# Antibody substitutions at a charged and aromatic site on acylphosphatase

A protein surface that mixes exposed aromatic rings with charges of both signs poses a double problem: a binder must cover the rings while replacing the water it strips from nearby polar groups. An antibody Fv faced such a surface on a bacterial acylphosphatase. All structures and binding effects described here came from computational prediction, not from measurement.

Target sequence: MAAIIARRFLISGRVQGVFFRWFAKERADSLSLKGWVCNLPDGKVEVWAEGEEDKIRELRSHLQQGPPEAYVTSVQETEEEPRRIYTNFSISHFYR

Starting Fv: VH: QVQLVQSGPEVKKPGASVKVSCKASGYTFTDYYMSWVRQAPGQGLEWLGWINPSSGRTNYAQKFQGRVTMTTDTSTSTASMELRSLRSDDTAVYYCARDNDYLSGSGGYNYEGGFAPWGQGTLVTVSS VL: DIQMTQSPVSLSASVGDRVTITCRASQSVDDDLNWYQQKPGRAPKLLIYYAYKLHTGGPSRFSGRGSETEFSLTISSLQPEDFATYYCQQDLSPLLTFGQGTKLEIK

The predicted pose of the binder on its target:
Amino acid sequence: MAAIIARRFLISGRVQGVFFRWFAKERADSLSLKGWVCNLPDGKVEVWAEGEEDKIRELRSHLQQGPPEAYVTSVQETEEEPRRIYTNFSISHFYR
Amino acid sequence: QVQLVQSGPEVKKPGASVKVSCKASGYTFTDYYMSWVRQAPGQGLEWLGWINPSSGRTNYAQKFQGRVTMTTDTSTSTASMELRSLRSDDTAVYYCARDNDYLSGSGGYNYEGGFAPWGQGTLVTVSS
Amino acid sequence: DIQMTQSPVSLSASVGDRVTITCRASQSVDDDLNWYQQKPGRAPKLLIYYAYKLHTGGPSRFSGRGSETEFSLTISSLQPEDFATYYCQQDLSPLLTFGQGTKLEIK
């Protein structure tokens, strides 16, 4: 059984108004990851993901690419402690 | 002033194609998606698809996939929508509308969203 | 596709009334919900974007509320020019969808 880890991603570039949150949720759901994604007031996108390390690594690769309409300039990754409270992956600014 | 001006009304027979054009002025054409929306007589609004004028990338509603082609000409700031294999239930007013989600820079949160402005509409009548 | 369901389909009201129209999404659309007003023979006009932000120049009597799946548009004191059809629309998904509309008529 692989350990559950948590990561926070801060994504910069042309990443809002390009369906990035939809893209992130689709990818996270396919990887059975839990957490959330939201738009930030400074124009960035923030992702919190909990799950198996190899699945989070796959998600990171997807976030670096972004959806076709996006142009990702950086993905800042921070190690976090799993909160273990999420039952799915949500598009919502309420969980921050 | 930001303005979208559409081509004039069309009368077509079933099986034909129609191309509606939409000329933009007063803003940087490639900074915003263009969407197409139609409205049959007495009915609600139906989204057909969008085009990114800077890349030419499109996304079409499933109902129109295979029948619709959207294009832009950046040298004339003109968007066009072609609907093929027309049927009588394609009779509608067709609108172009600018999506205010800004494509240059980070976009999003601190900019307006939604569709504004809209073109004046183009009536397409399909009758045998 | 994300289905947007408006209620009521139509309603009658008097000048000065407070009116609320609702819009329900089949799945979460976050705050990516817009409201439009359309008068007969005219193109739709943007009223509200991002669920609650009034479009520039719009009348302050219009307000939007809600998030995720449940949204409402409220007119605090109905004016004669507000009799129109109102549409909600989501733009979270790349496959954009409109609600079926709510017709607001004079009583």

Residues were numbered sequentially along each chain, without an antibody numbering scheme. In the starting model, the heavy chain gathered around target Glu69, the light chain met target Arg21 and Trp22, and both touched target Phe19. This Fv served as the first lead.

## Heavy-chain Tyr33Phe and light-chain Ser93Tyr

This design's predicted binding was weaker than that of the starting Fv. Heavy-chain Phe33 still lay against target Phe19 and Glu69 but lacked the hydroxyl that had hydrogen-bonded to the glutamate. Light-chain Tyr93 kept serine's contact with target Trp22, while light-chain Ile2 and Gln27 lost theirs. Either substitution could have been costly.

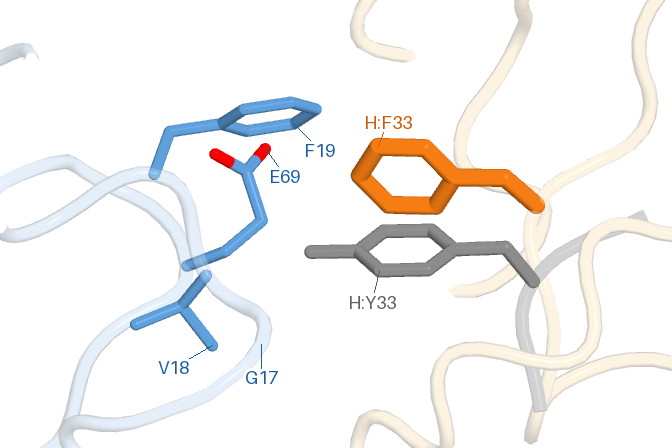
Heavy-chain Tyr33Phe near target Phe19 and Glu69, with the old side chain gray, the new one orange and target residues blue. Dashes in these pictures mark polar contacts in a single prediction; the text counts only contacts that most of the models share.

## Heavy-chain Gly108Phe and light-chain Asp30Phe

For this design, predicted binding stayed about the same, and the current lead was kept. Light-chain Asp30 had formed a salt bridge with target Arg21 and a hydrogen bond with His93; phenylalanine instead rested against target Ile91, Ser92 and His93. Heavy-chain position 108 only grazed the target with either residue. The pose shifted, and new packing may have offset the lost polar bonds.

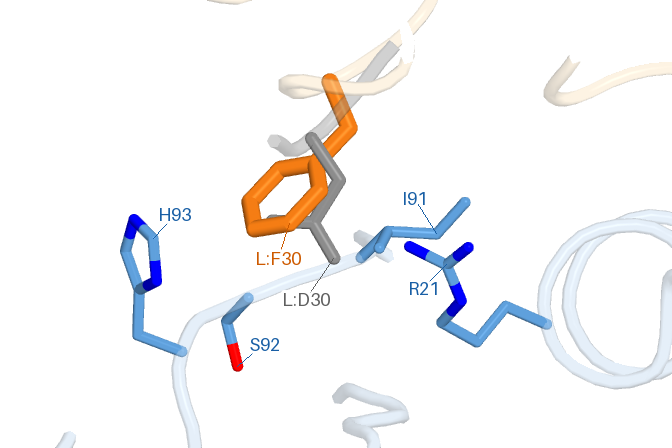
Light-chain Asp30Phe with target Arg21, Ile91, Ser92 and His93.

## Heavy-chain Asn110His and light-chain Leu92Tyr

Relative to the current lead, these substitutions made the Fv a far poorer predicted binder. Heavy-chain Asn110 had hydrogen-bonded to the backbone of target Pro41, and light-chain Leu92 had nestled among target Arg21, Trp22 and Ile91. Tyrosine may have been too bulky there, but the complex could not be modelled reliably enough to tell.

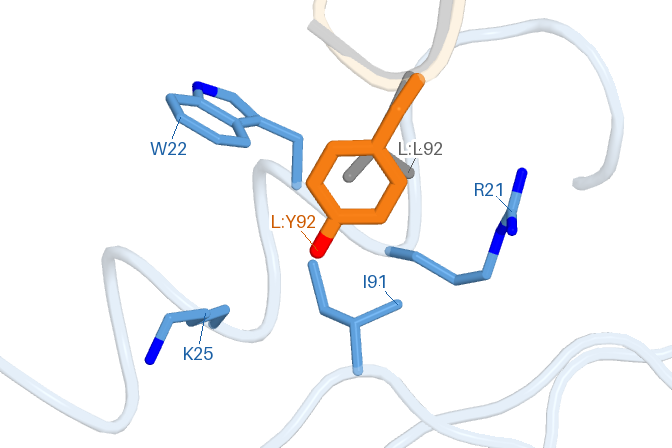
Light-chain Leu92Tyr, laid onto the earlier pose, beside target Arg21, Trp22 and Ile91.

## Heavy-chain Tyr109Gly and light-chain Asp32Glu

What this pair did to predicted binding was weaken it. Heavy-chain Tyr109 had contacted target Leu40 and Pro41 and made a backbone hydrogen bond to Gln16; glycine merely brushed Pro41. The longer light-chain Glu32 preserved the salt bridge to target Arg21, but light-chain Asp30 lost its bond to target His93. The two effects could not be separated.

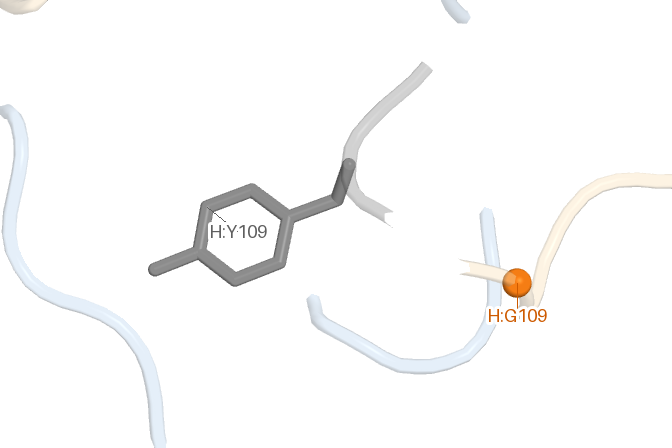
Heavy-chain Tyr109Gly, with the old binder laid onto the new pose.

## Heavy-chain Arg57Glu and Gly107Lys

Computed binding for this design was far weaker than that of the current lead. Heavy-chain Arg57 had bonded to the backbone of target Pro68 and paired with Glu69, whereas heavy-chain Gly107 had scarcely reached target Gln16. No dependable pose emerged, but placing a carboxylate beside the target's glutamate plausibly turned attraction into repulsion.

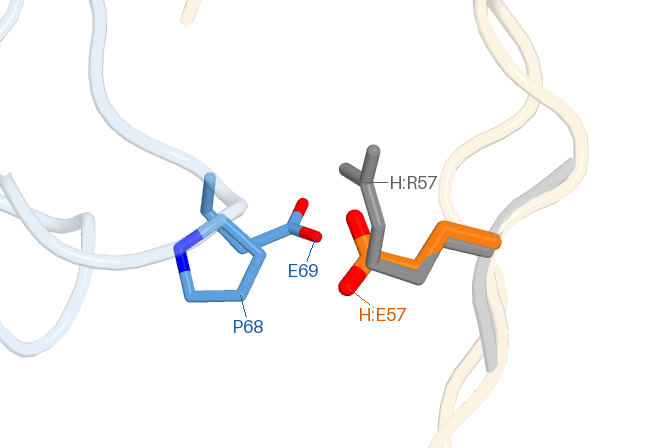
Heavy-chain Arg57Glu, laid onto the earlier pose, beside target Pro68 and Glu69.

## Heavy-chain Gly105Ser and light-chain Leu92Trp

For this design, binding was predicted to deteriorate sharply. Heavy-chain Gly105 had only skimmed target Arg14, and the new contacts could not be established. A large ring had again replaced light-chain Leu92, suggesting limited room among target Arg21, Trp22 and Ile91, although the loss of a flexible glycine might also have mattered.

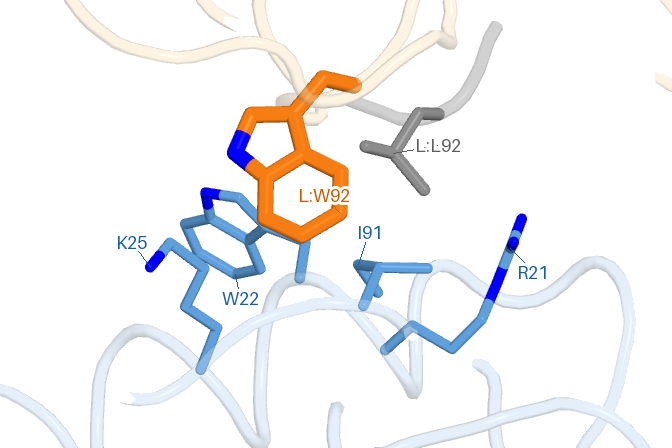
Light-chain Leu92Trp with target Arg21, Trp22, Lys25 and Ile91.

## Heavy-chain Tyr109Ile and light-chain Leu96His

These substitutions made the Fv a poorer predicted binder than the current lead. Heavy-chain Ile109 kept none of tyrosine's contacts with target Gln16, Leu40 and Pro41. Light-chain His96 touched target Phe19 as leucine had, but a polar imidazole may have suited that hydrophobic ring less well.

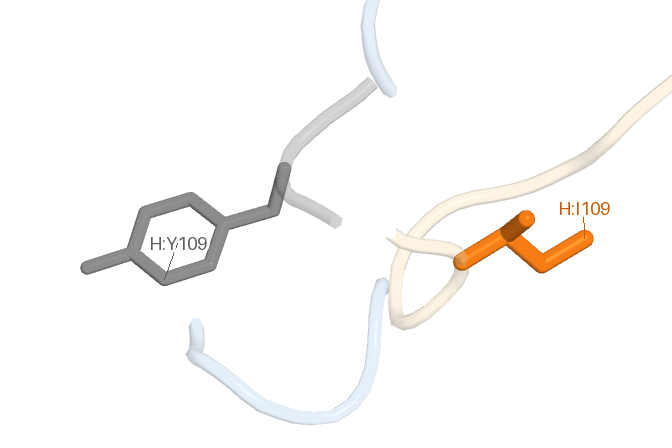
Heavy-chain Tyr109Ile, with the old binder laid onto the new pose.

## Heavy-chain Tyr33Arg

This substitution strengthened predicted binding, and the design became the current lead. Like tyrosine, arginine lay against target Phe19, but it replaced the hydrogen bond to Glu69 with a salt bridge and also bonded to the backbone of target Gly17. A long side chain ending in a charged donor apparently suited a spot where ring and acid sat together, outweighing the lost bond between heavy-chain Tyr109 and target Gln16.

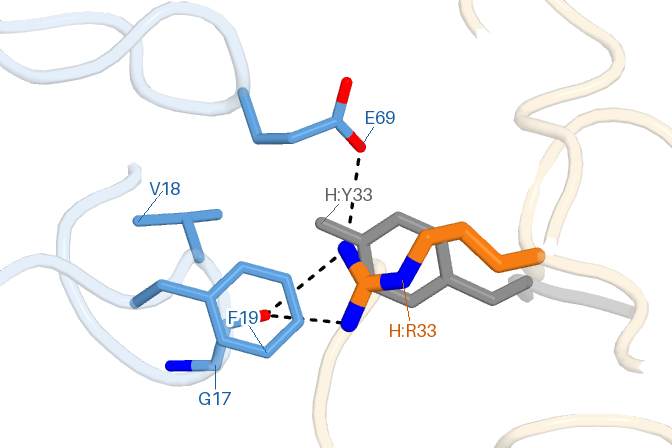
Heavy-chain Tyr33Arg with target Gly17, Val18, Phe19 and Glu69.

## Heavy-chain Ser55Tyr

Modelled binding for this design was weaker than that of the current lead. Serine had made glancing contact with target Glu69, and tyrosine made equally marginal contact with target Arg14. These contacts did not explain the decline.

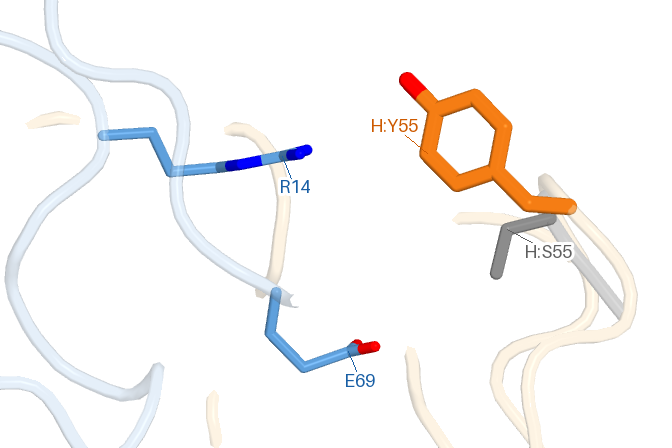
Heavy-chain Ser55Tyr with target Arg14 and Glu69.

## Heavy-chain Ser104Tyr and light-chain Ser93Glu

With this pair, expected binding deteriorated greatly. Heavy-chain Ser104 had hardly touched target Arg14, while light-chain Ser93 had sat against target Trp22. The variant could not be placed with confidence, so a poor fit of the larger glutamate beside the indole remained only a possibility.

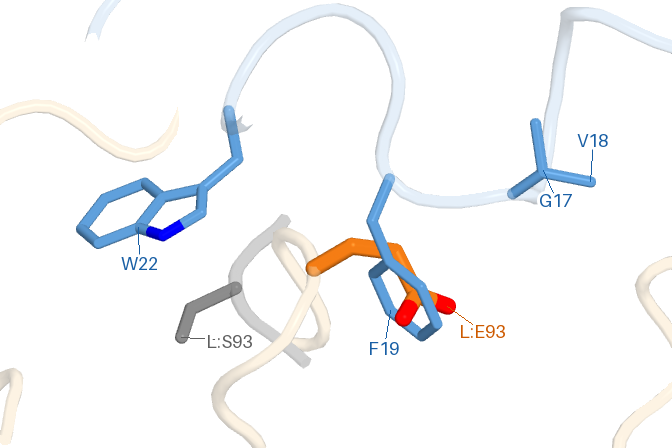
Light-chain Ser93Glu, laid onto the earlier pose, near target Phe19 and Trp22.

## Light-chain Asp32Lys and Ser93Ile

Relative to the current lead, these substitutions produced a much poorer predicted binder. Light-chain Asp32 had formed a salt bridge with target Arg21, which lysine would be expected to repel. Isoleucine also added branched bulk where serine had met target Trp22. Without a trustworthy pose, neither explanation could be confirmed.

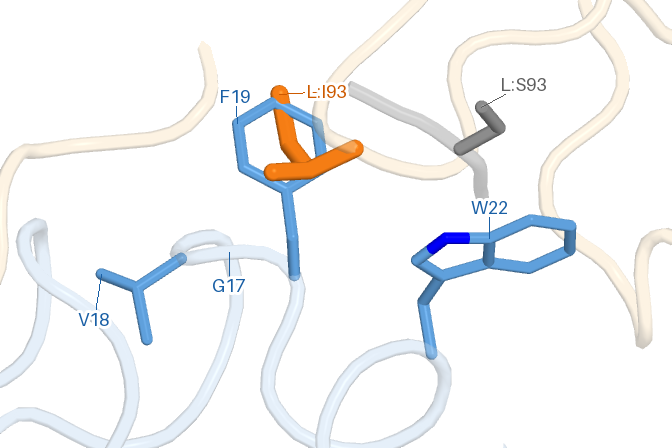
Light-chain Ser93Ile, laid onto the earlier pose, near target Phe19 and Trp22.

## Heavy-chain Asn52His and Tyr102Phe

What these substitutions did to computed binding was weaken it severely. Heavy-chain His52 retained asparagine's hydrogen bond to target Glu69 but not its packing, and heavy-chain position 102 had no lasting target contact before or after. Light-chain Asp30 lost its bond to target His93. Such modest changes did not fully explain so large a drop.

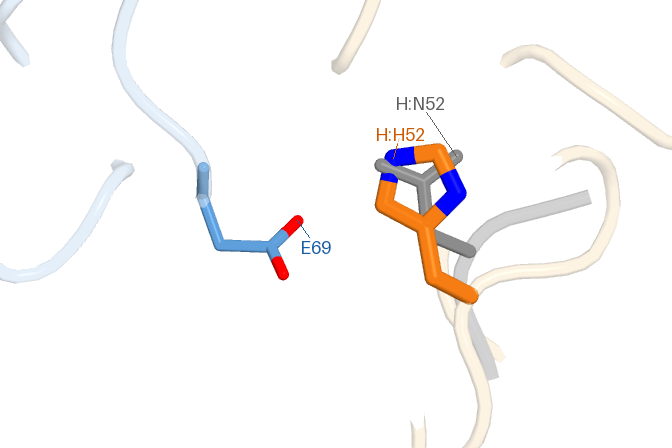
Heavy-chain Asn52His with target Glu69.

## Heavy-chain Asp101Lys and Asn110Gly

Predicted binding was stronger than that of the current lead, and both substitutions were carried forward alongside heavy-chain Arg33. Heavy-chain Asn110 had by then lost steady contact with the target; glycine made a backbone hydrogen bond to target Gln16, perhaps helped by its conformational freedom. Heavy-chain Lys101 touched target Gly17 as aspartate had, but brought positive charge near target Arg21. The pair gained despite that apparent repulsion, and neither substitution could be credited alone.

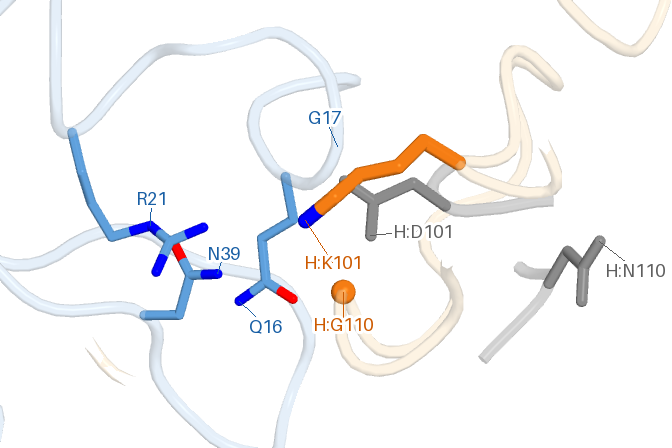
Heavy-chain Asp101Lys and Asn110Gly with target Gln16, Gly17, Arg21 and Asn39.

## Light-chain Pro94Tyr

For this design, binding was predicted to fall steeply. Tyrosine contacted target Phe19 and Trp22 just as proline had, yet heavy-chain Arg33 lost its salt bridge to target Glu69, and heavy-chain Gly110 its bond to target Gln16. The compact, rigid proline may have allowed both chains to seat together.

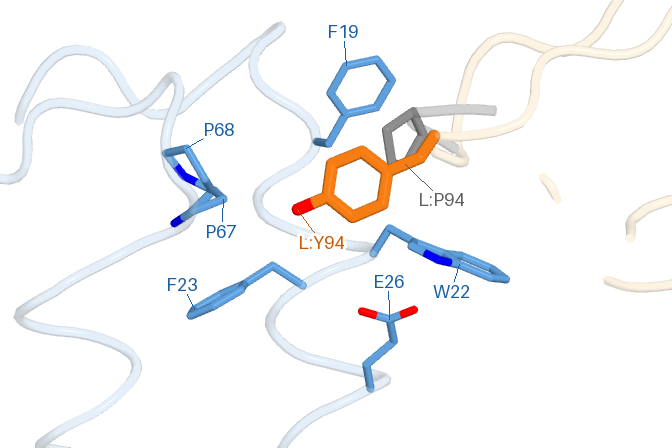
Light-chain Pro94Tyr among target residues including Phe19, Trp22 and Phe23.

## Light-chain Asp30Ser and Leu92Trp

This pair made the Fv a far poorer predicted binder than the current lead. Light-chain Ser30 still touched target Ile91 but gave up aspartate's bonds to Arg21 and His93. Light-chain Trp92 reached target Trp22 in addition to Arg21 and Ile91, which leucine had contacted in the current lead. However, the pose shifted, and although some new packing appeared, hydrogen bonds to target Gln16 and Ser92 disappeared. The large ring may have displaced the Fv.

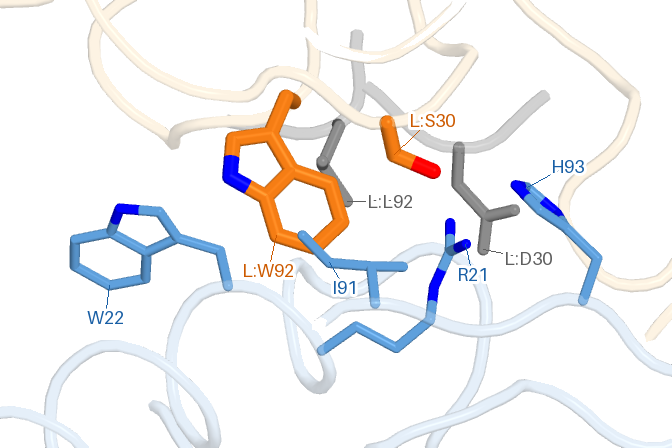
Light-chain Leu92Trp and Asp30Ser with target Arg21, Trp22, Ile91 and His93.

## Heavy-chain Arg57Asn and Tyr109Asn

These substitutions strengthened predicted binding, and both entered the current lead. Heavy-chain Asn57 hydrogen-bonded to target Glu69, replacing arginine's salt bridge and giving up its contact with Pro68. With heavy-chain Arg33 already paired to that glutamate, a neutral donor may have sufficed. Heavy-chain Tyr109 had lain against target Pro41 and Asp42, whereas asparagine only brushed Gln16 and Gly17. Meanwhile, heavy-chain Tyr111 gained a hydrogen bond to the backbone of target Leu40, suggesting that the loop had resettled. Either substitution could have supplied the benefit.

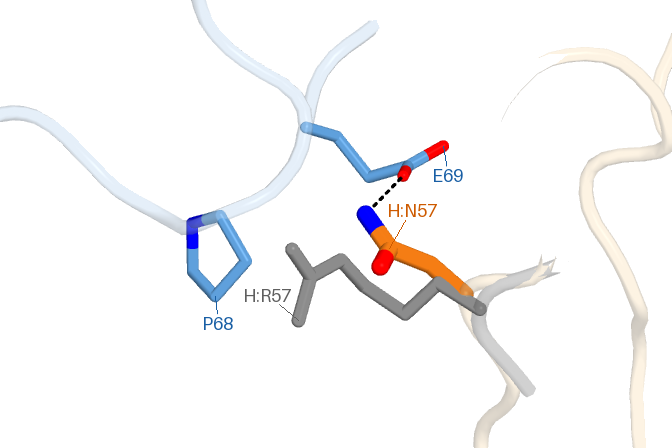
Heavy-chain Arg57Asn with target Pro68 and Glu69.

## What this target wanted from a binder

The best design combined heavy-chain Tyr33Arg, Arg57Asn, Asp101Lys, Tyr109Asn and Asn110Gly with an unchanged light chain. It was predicted to bind far better than the starting Fv, through a confidently modelled interface.

Final Fv: VH: QVQLVQSGPEVKKPGASVKVSCKASGYTFTDYRMSWVRQAPGQGLEWLGWINPSSGNTNYAQKFQGRVTMTTDTSTSTASMELRSLRSDDTAVYYCARDNKYLSGSGGNGYEGGFAPWGQGTLVTVSS VL: DIQMTQSPVSLSASVGDRVTITCRASQSVDDDLNWYQQKPGRAPKLLIYYAYKLHTGGPSRFSGRGSETEFSLTISSLQPEDFATYYCQQDLSPLLTFGQGTKLEIK

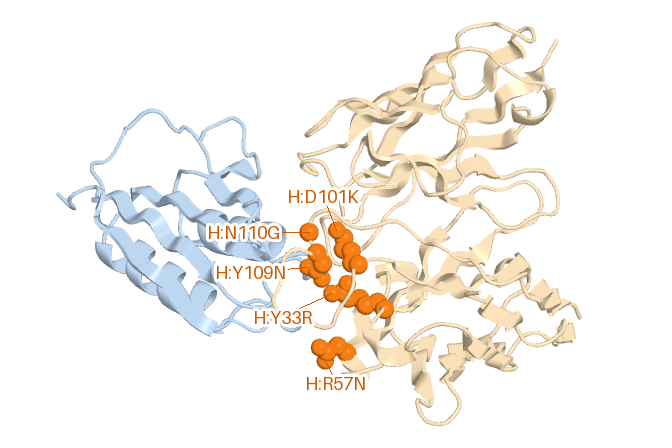
The final complex, with the target pale blue, the binder pale orange and side chains that differ from the start shown as orange spheres.

Around target Glu69 and Phe19, the predictions favored a long cation at heavy-chain position 33, the only gain traced to a single substitution. It was supported by packing from heavy-chain Trp50 and by the neutral donors Asn52 and Asn57. In the third heavy-chain binding loop, the favored combination placed Lys101 against target Gly17, the Gly110 backbone at target Gln16, and Tyr111 over target Leu40 and Pro41.

On the light chain, the predictions favored acidic side chains facing target Arg21, supplied by Asp32 and Asp30, although one paired design tolerated phenylalanine at position 30. Compact residues, light-chain Leu92, Ser93, Pro94 and Leu96, covered the patch formed by target Phe19, Trp22 and Ile91.

The predictions disfavored tyrosine at light-chain position 94 and heavy-chain position 55. With less certainty, because the evidence came from pairs, they also argued against large rings at light-chain position 92, larger residues at light-chain position 93, and charge reversals at heavy-chain position 57 or light-chain position 32. Overall, they favored matched polar partners and modest side chains around the target's rings over added aromatic bulk.